User: The target is a phage baseplate plug family protein from Fibrobacter.

Target sequence: MKSYVVPMSVEGSAYFTQTVNLSGQAFSFRFLWNERDQHFYMDVETTDGKKNSVKLVPNNALLGKSSVTDLGDFYLLSQDSSADPEKIEYSQYGSVWNLYWIPFDQEE

Starting antibody Fv: VH: QVQLQQPGAELVKPGASVKLSCKASGYTSKYYVMHWVKQRPGRGLEWIGRILSIRDSTAYNEKFKSKATLQVDKPSSTAYMQLSSLTSEDSAVYYCARELLGPSRIIAYWGQGTTLTVSS VL: QAVVTQESALTTSPGETVTLTCRSSTGAVTEDNYVNWVQEKPDHLFTGLIGGTSDRAPGVPARFSGSLIGDKAALTITGGQTEDEAIYFCALWYSNVWVFGGGTKLTVL

Folding the sequences together gives this model.
């Protein structure tokens, strides 16, 4: 199953936007750091819809049921064995913890 | 380093079912793309299927669709494969193997296998 | 069903370069097959070496490289070591199934 990395370049700004193609679908992102709860949030949009203020938390389906897409979901995941999902920090977004697009299989 | 722990052997009777386990040890991630592979002498390696642990999504080799059922237990970080209606053709070594995240689909880490013997 | 074919056995010497090949019965091997190379050592010790044709798994020595050569996938071991004596399997993805080759027994003398 092919997964895709959504770039997050947080070293330059706590707010940024980008558009990427993921498995043939175009996604527009807006990322924003929330100082209160110490997490990044995203707004995500496709031609089918949008979802705002999605909290980027480890190991969860980030869109769930939404009008943005029915072709997959996003996950904040780490391949670092020392990564602690309860202690994610600003500098770890896009490095220790990466945002992945994981398409559904045709039989899902 | 990810270690995949499998029981060394299982002995079962024809017609029974068995549930083979595969536990990832020592790591915080709940995410696994876990493959299951059958090895018989002279028959090589056969891909059975895989499970995506974060959402319990499965895909099967059509040959094994009525034979194997893949599951995960998230609290214990353990993947399972249940084999049903066992016959002597099911006697084999069964491996779990973890696929890395990313576009290259690297099946990097393998368990040492469980030797299943189906015998009267 | 697709058949994946490998050399049954190859022999090399320490320091030599050897290339193992992997052929698909359905045609040329491409990047859409996500070619994997897996090493089996005694007592069922399997290690993934390469995926996506050429990408090494973490910790795999640089002497192992993967490529497409003509219509086949290839694993090249540059400067082979005695510990590289093993059985090497390739695996190809065919849209909905992984198919393994029969394995190549590499002997290092």
């Amino acid at each position: 199953m092919k997964s895709y990395v959504v770039p997050m370049s947080v070293e330059g700004s706590a707010y940024f936007t980008q558009t990427v193609n993921l498995s043939g679908q175009a996604f527009s992102f807006r990322f924003l750091w929330n100082e209160r709860d110490q997490h990044f949030y995203m707004d995500v949009e496709t031609t089918d819809g949008k979802k705002n203020s999605v909290k980027l938390v480890p190991n969860n389906a980030l869109l769930g049921k939404s009008s943005v897409t029915d072709l997959g979901d996003f996950y904040l995941l780490s391949q670092d064995s020392s990564a602690d999902p309860e202690k994610i920090e600003y500098s770890q977004y896009g490095s220790v913890w990466n945002l992945y697009w994981i398409p559904f299989d045709q039989e899902e | 380093q990810v270690q995949l722990q499998q029981p060394g052997a299982e002995l079962v009777k024809p017609g029974a079912s068995v549930k083979l386990s595969c536990k990832a040890s020592g790591y915080t991630s709940k995410y696994y793309v876990m493959h299951w592979v059958k090895q018989r002498p002279g028959r090589g390696l056969e891909w059975i299927g895989r499970i995506l642990s974060i959402r319990d999504s499965t895909a099967y080799n059509e040959k094994f669709k009525s034979k194997a059922t893949l599951q995960v237990d998230k609290p214990s970080s353990t993947a399972y494969m249940q084999l049903s209606s066992l016959t002597s053709e099911d006697s084999a070594v069964y491996y779990c193997a973890r696929e890395l995240l990313g576009p290259s689909r690297i099946i990097a880490y393998w368990g040492q296998g469980t030797t299943l013997t189906v015998s009267s | 069903q697709a058949v994946v074919t490998q050399e049954s056995a190859l022999t090399t010497s320490p320091g030599e370069t050897v290339t193992l090949t992997c052929r698909s019965s359905t045609g040329a091997v491409t990047e859409d097959n996500y070619v994997n190379w897996v090493q089996e050592k005694p007592d069922h010790l399997f290690t993934g070496l390469i995926g996506g044709t050429s990408d090494r798994a973490p910790g795999v020595p640089a002497r192992f490289s993967g490529s497409l050569i003509g219509d086949k996938a290839a694993l090249t071991i540059t400067g082979g070591q005695t510990e590289d004596e093993a059985i090497y399997f390739c695996a190809l993805w065919y849209s909905n199934v992984w198919v393994f080759g029969g394995g190549t027994k590499l002997t290092v003398l």

All structures and binding effects here come from computation, not measurement.

With each chain numbered sequentially, what does H:G102R+L:Y34P do to the antibody?

Expert: This candidate is predicted to bind far more weakly than the start. Originally, the backbone of heavy-chain H:G102 in CDR-H3 hydrogen-bonds to target S3, and light-chain L:Y34 in CDR-L1 rests against target K2. The mutant has no reliable placement. Arginine may crowd the interface or proline may distort its loop, but their effects cannot be separated.

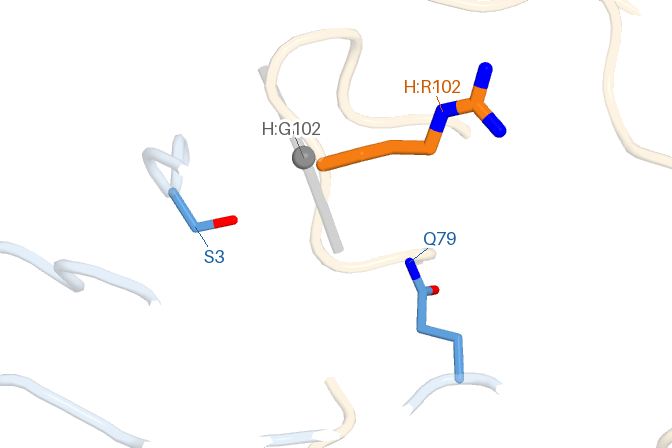
H:G102R on the earlier pose near target S3 and Q79, with the old side chain gray, the new one orange and target residues blue. Throughout, dashed lines are the polar contacts of just the one model drawn; the text follows the consensus of the predictions, so the two can differ.

User: What about H:G102D alone?

Expert: It is expected to reduce affinity sharply. The backbone bond to target S3 gives way to an uncertain binding arrangement, suggesting that this position needs glycine's small size or flexibility. The start remains the running best.

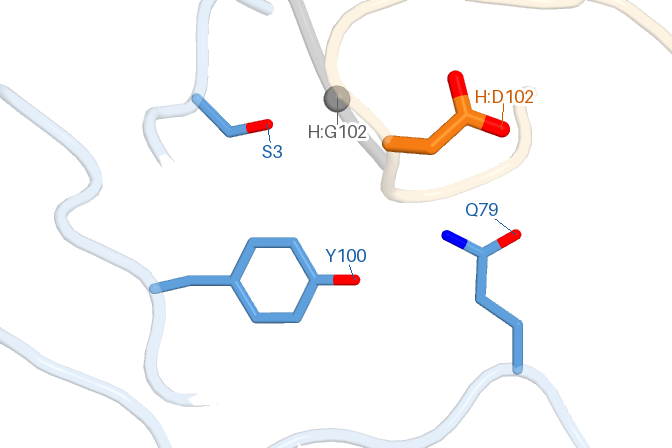
H:G102D with target S3, Q79 and Y100.

User: How does H:Y31R fare?

Expert: It is predicted to bind much worse. H:Y31 in CDR-H1 lies against target L77, whereas the arginine candidate cannot be placed with confidence. A long, charged side chain may be a poor neighbor for that leucine.

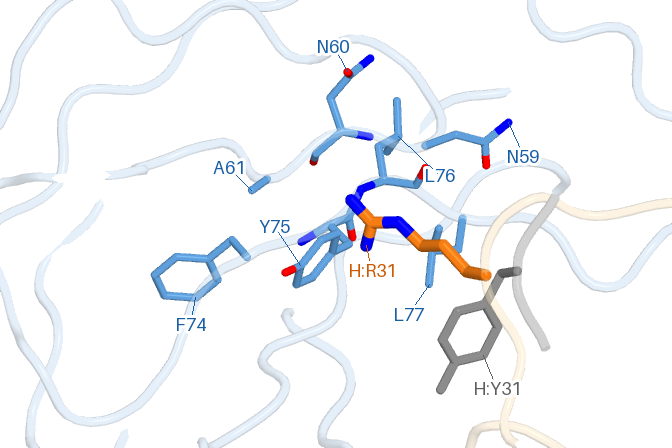
H:Y31R on the earlier pose, near target N59, Y75 and L77.

User: And H:L101W?

Expert: This one is predicted to bind more tightly and becomes the running best. Tryptophan in CDR-H3 keeps leucine's contacts with target L77, Q79 and Y100 and its backbone hydrogen bond to Q79, while also reaching I102. H:L100 gains contact with target Q79, although H:R50 loses its salt bridge to target D105. The larger ring probably covers this mostly hydrophobic patch more fully.

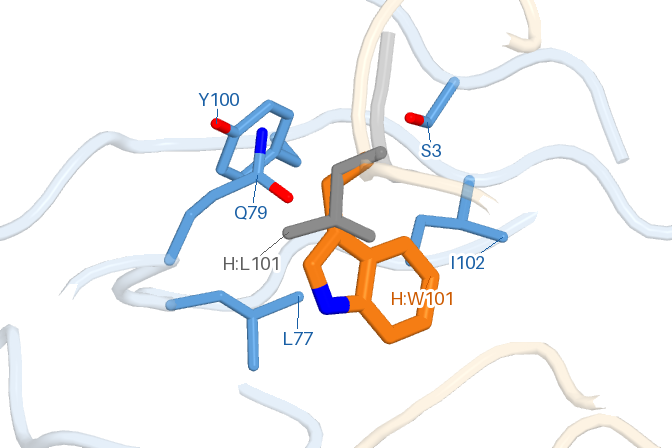
H:L101W with target L77, Q79, Y100 and I102.

User: With that carried forward, what does H:E99L do?

Expert: It is expected to reduce affinity greatly. H:E99 in CDR-H3 hydrogen-bonds to the backbone of target M1, and no dependable complex emerges with leucine. A hydrocarbon side chain cannot accept that bond, which may explain the loss.

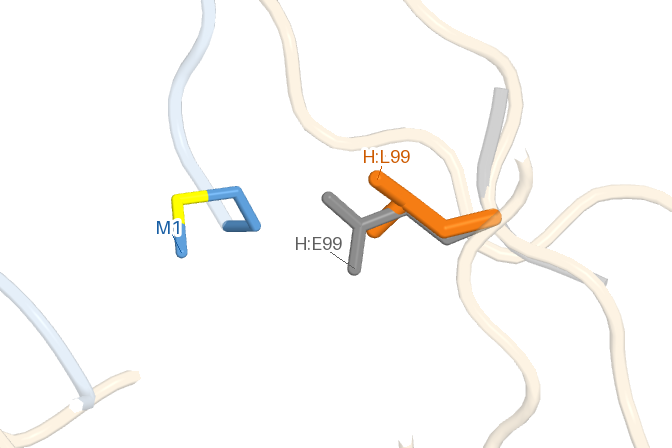
H:E99L on the earlier pose, beside target M1.

User: What happens with H:L52I+H:R55N?

Expert: The pair is predicted to bind far worse. In CDR-H2, H:L52 touches target M1, while H:R55 hydrogen-bonds to the backbone of target I102 and P103 and lies against I102 and F104. The mutant's position is unresolved. Asparagine may be too short to replace arginine, though either mutation could contribute.

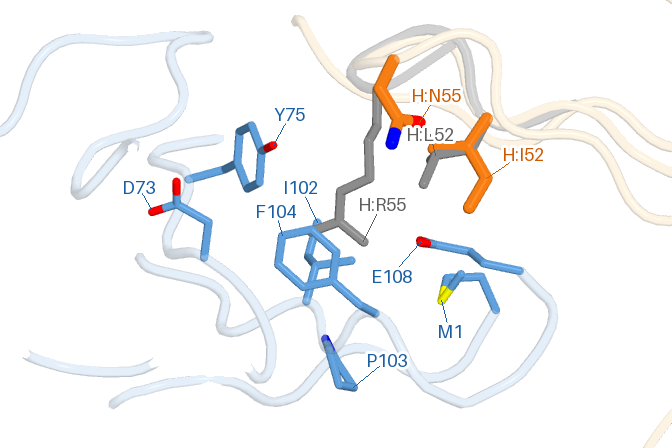
H:L52I+H:R55N on the earlier pose, with target M1, I102, P103 and F104.

User: And H:R55M by itself?

Expert: This candidate is predicted to bind more weakly. Arginine's bonds to the target backbone disappear, and the antibody docks differently. H:M55 now meets target L77, Q79 and Y100, the patch H:W101 occupies in the running best, and makes a backbone hydrogen bond to Q79. Arginine's polar tip therefore seems to help set the orientation.

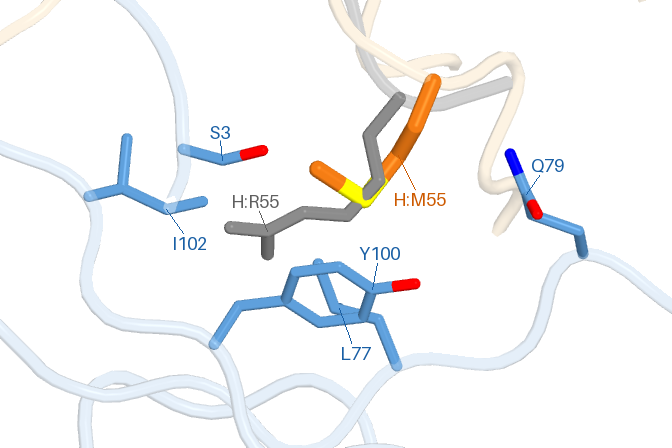
H:R55M with the earlier binder laid onto the new pose, near target L77, Q79 and Y100.

User: How about H:W101H?

Expert: It is predicted to bind much more weakly. Tryptophan spans target L77, Q79, Y100 and I102, but histidine yields no trustworthy arrangement. Its smaller, more polar ring probably offers too little hydrophobic surface.

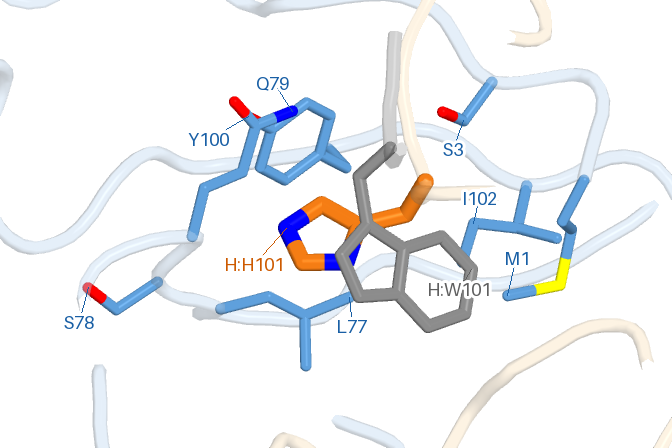
H:W101H with target L77, Q79, Y100 and I102.

User: What does H:L100I do?

Expert: This mutation is expected to reduce affinity steeply. H:L100 in CDR-H3 contacts target Q79, and the isoleucine candidate has no well-defined placement. Branching nearer the backbone might disturb the loop, but the old contact alone does not explain so large an effect.

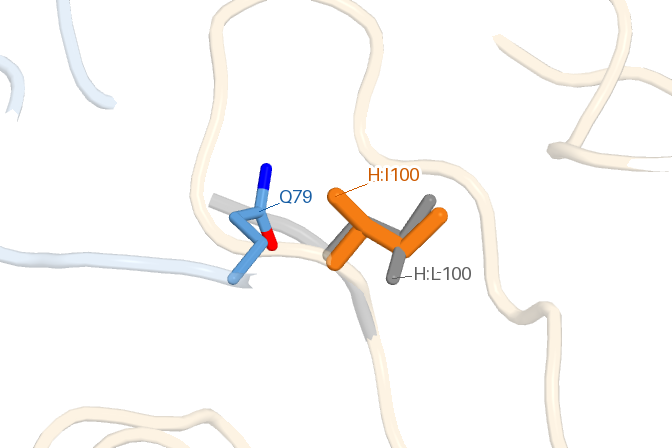
H:L100I on the earlier pose, beside target Q79.

User: And H:L52V+H:L100F?

Expert: Together they are predicted to bind far worse. The leucines touch target M1 and Q79, respectively, and the new contacts cannot be assigned reliably. Valine may leave a gap or phenylalanine may crowd CDR-H3, but neither is tested alone.

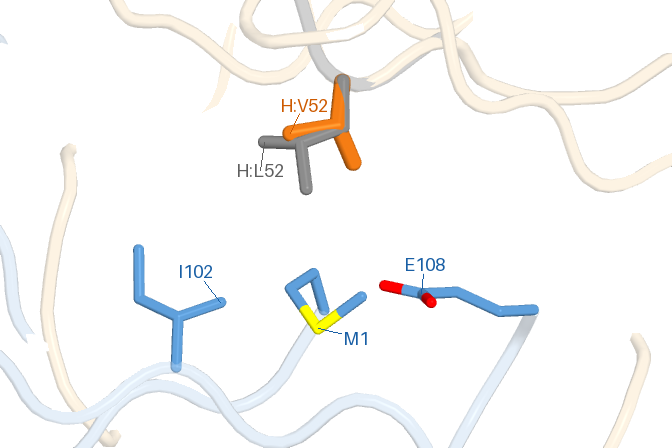
H:L52V on the earlier pose, near target M1, I102 and E108.

User: What comes of H:Y31A+H:R105E?

Expert: This candidate is predicted to bind far more tightly and becomes the running best, retaining H:L101W. H:R105 in CDR-H3 lies against target M1 and K2 and forms a salt bridge with E107. Glutamate keeps that packing, pairs with target K2 instead and hydrogen-bonds to the M1 backbone. A negative charge plausibly suits this lysine-bearing end of the target.

H:A31 touches target N59, as tyrosine does in the previous running best. Elsewhere, H:R50 gains contact with target M1 and a bond to the Q106 backbone, and H:L52 reaches target I102. H:W101 loses target I102, and H:T28 loses target Q79. The gain cannot be credited to either mutation alone.

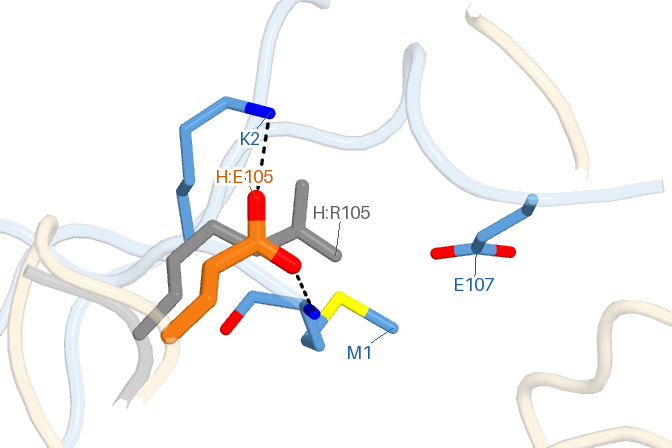
H:R105E with target M1, K2 and E107.

User: On that background, what about H:R55K?

Expert: It is predicted to bind much worse. Arginine here hydrogen-bonds to target Y75 and the I102 and P103 backbone, rests on I102 and F104, and forms a salt bridge with E107. Lysine keeps only the F104 contact. H:Y27 also loses packing with target S81 and a bond to D84, and H:L52 loses target I102. Positive charge apparently cannot substitute for arginine's broad, hydrogen-bonding guanidinium group.

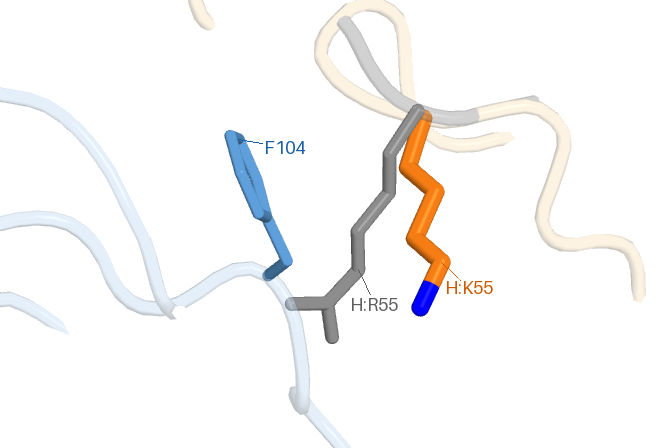
H:R55K with the earlier binder laid onto the new pose, beside target F104.

User: How does H:L52I+H:W101L compare?

Expert: The combination is expected to reduce affinity greatly. H:I52 keeps target M1 but loses I102. H:L101 still meets target L77, Q79 and Y100, but lacks tryptophan's hydrogen bond to the S78 backbone. The antibody shifts, bringing H:K30 to target N59 and H:A31 to target L77, while H:Y27 loses contacts with target S81 and S82. Leucine's lack of a side-chain donor may matter, as may isoleucine's different shape.

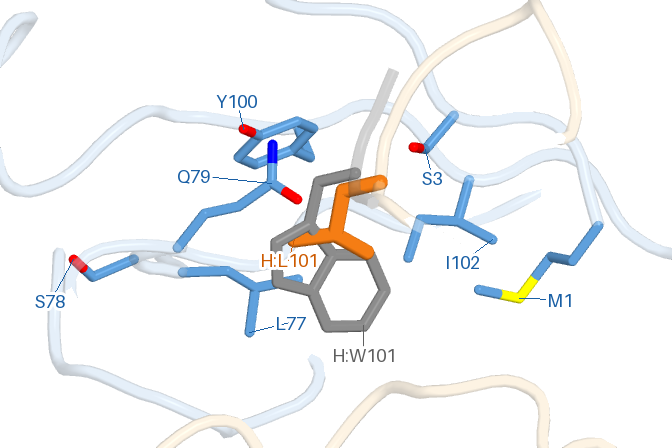
H:W101L with target L77, S78, Q79 and Y100.

User: What is the effect of H:S57Y?

Expert: This candidate is predicted to bind far more weakly. H:S57 in CDR-H2 sits against target E107, and tyrosine leaves the docking uncertain. There may be too little room for a ring beside the target's tail.

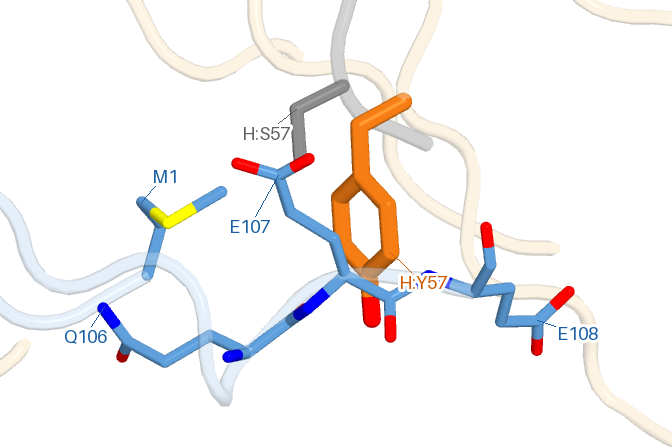
H:S57Y on the earlier pose, near target Q106, E107 and E108.

User: And H:L52Y+H:E105T?

Expert: It is predicted to bind far worse. H:Y52 gives up leucine's packing with target M1 and I102 and only grazes Q106. H:T105 makes no lasting contact, forfeiting glutamate's bonds to target M1 and K2. H:R55 also loses its hold on target Y75 and I102. Both added bulk and lost charge could contribute.

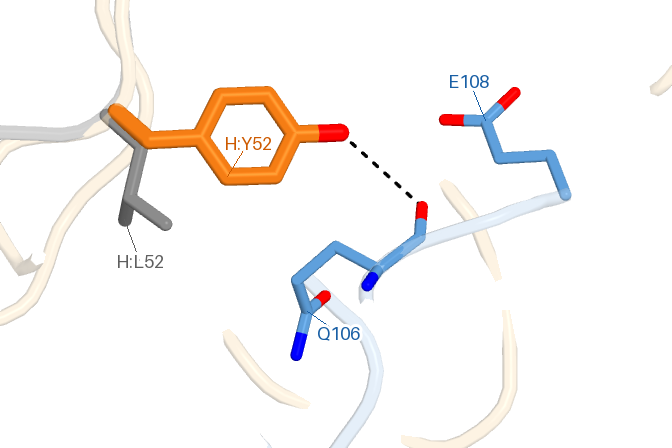
H:L52Y with the earlier binder laid onto the new pose, near target Q106 and E108.

User: What does L:Y34I do?

Expert: Predicted affinity is about unchanged, so the running best keeps tyrosine. Both side chains lie against target K2, suggesting that this contact does not require a ring. H:W101 regains target I102 and the H:P103 backbone bonds to target K2, while H:G102 loses its backbone-to-backbone bond with target S3.

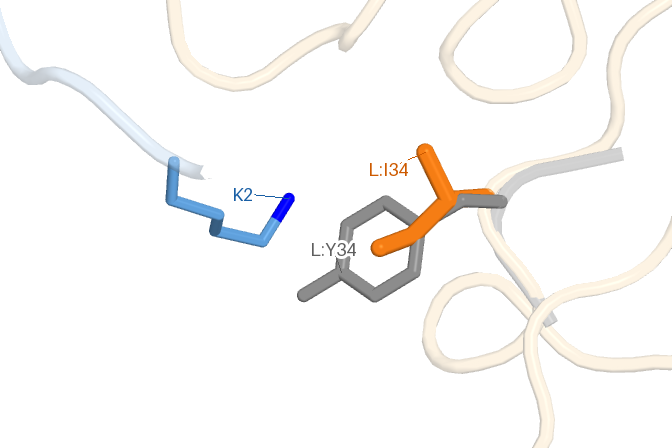
L:Y34I beside target K2.

User: How about H:T58S+H:P103A?

Expert: These mutations are expected to reduce affinity sharply. H:S58 in CDR-H2 preserves threonine's backbone bond with target E108, but H:A103 in CDR-H3 loses proline's contact with target Y4. H:Y27 loses contacts along target S81 to A83, although H:T28, H:A31 and H:W101 gain contacts with target S81, L77 and S3, respectively. Proline's packing and rigidity may be what is missing, but the pair does not isolate that.

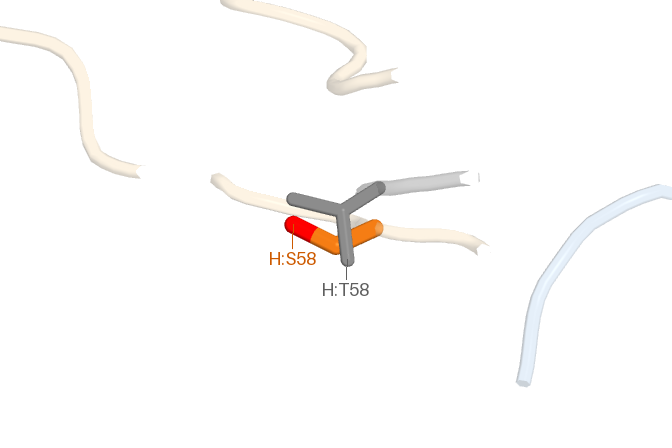
H:T58S, with no target residue close enough to be drawn.

User: And H:L100R+H:E105Y?

Expert: This candidate is predicted to bind much more weakly. In the running best, H:L100 only brushes target Q79, while H:E105 bonds to target M1 and K2. The mutant has no convincing placement. Removing an acid and adding a base may make CDR-H3 a poorer match for target K2, and the extra bulk could also interfere.

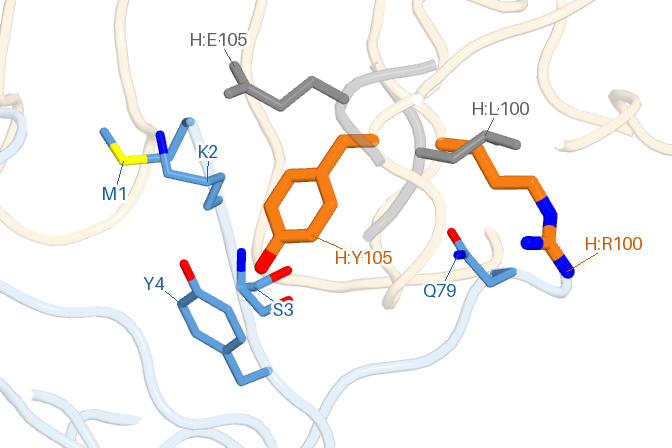
H:L100R+H:E105Y on the earlier pose, with target M1, K2 and Q79.

User: Which design comes out best overall?

Expert: The design carrying H:Y31A+H:L101W+H:R105E, which is predicted to bind far more tightly than the start and has a confidently modelled interface.

Its sequence: VH: QVQLQQPGAELVKPGASVKLSCKASGYTSKAYVMHWVKQRPGRGLEWIGRILSIRDSTAYNEKFKSKATLQVDKPSSTAYMQLSSLTSEDSAVYYCARELWGPSEIIAYWGQGTTLTVSS VL: QAVVTQESALTTSPGETVTLTCRSSTGAVTEDNYVNWVQEKPDHLFTGLIGGTSDRAPGVPARFSGSLIGDKAALTITGGQTEDEAIYFCALWYSNVWVFGGGTKLTVL

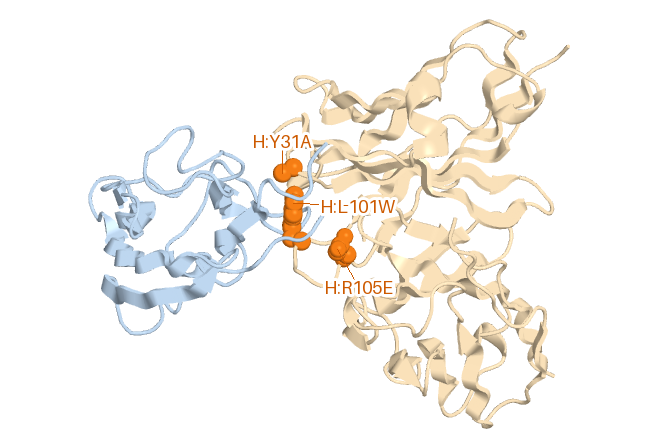
The whole final complex, with the target pale blue, the binder pale orange and the side chains of H:Y31A+H:L101W+H:R105E as orange spheres.

User: What does this target want from a binder?

Expert: The predictions favor a large aromatic side chain, H:W101, over target L77, Q79 and Y100, with a hydrogen bond to the S78 backbone. At target M1 and K2, they favor the acids H:E99 and H:E105, although the latter's gain is seen only together with H:A31. Along target Y75, I102 to F104 and E107, they favor H:R55 over both lysine and methionine.

Around these anchors, the favored design keeps small residues at H:G102 and H:S57, leucines at H:L52 and H:L100, and H:P103 against target Y4, with the evidence for H:L52 and H:P103 coming only from paired mutations. H:Y27 covers target S81 to P85 and H:K65 pairs with target E108, but neither is varied. L:Y34 tolerates isoleucine.

The predictions argue against enlarging the small residues, removing the CDR-H3 acids or shrinking the tryptophan. Even conservative-looking mutations such as H:R55K and H:L100I are expected to cost a great deal of affinity.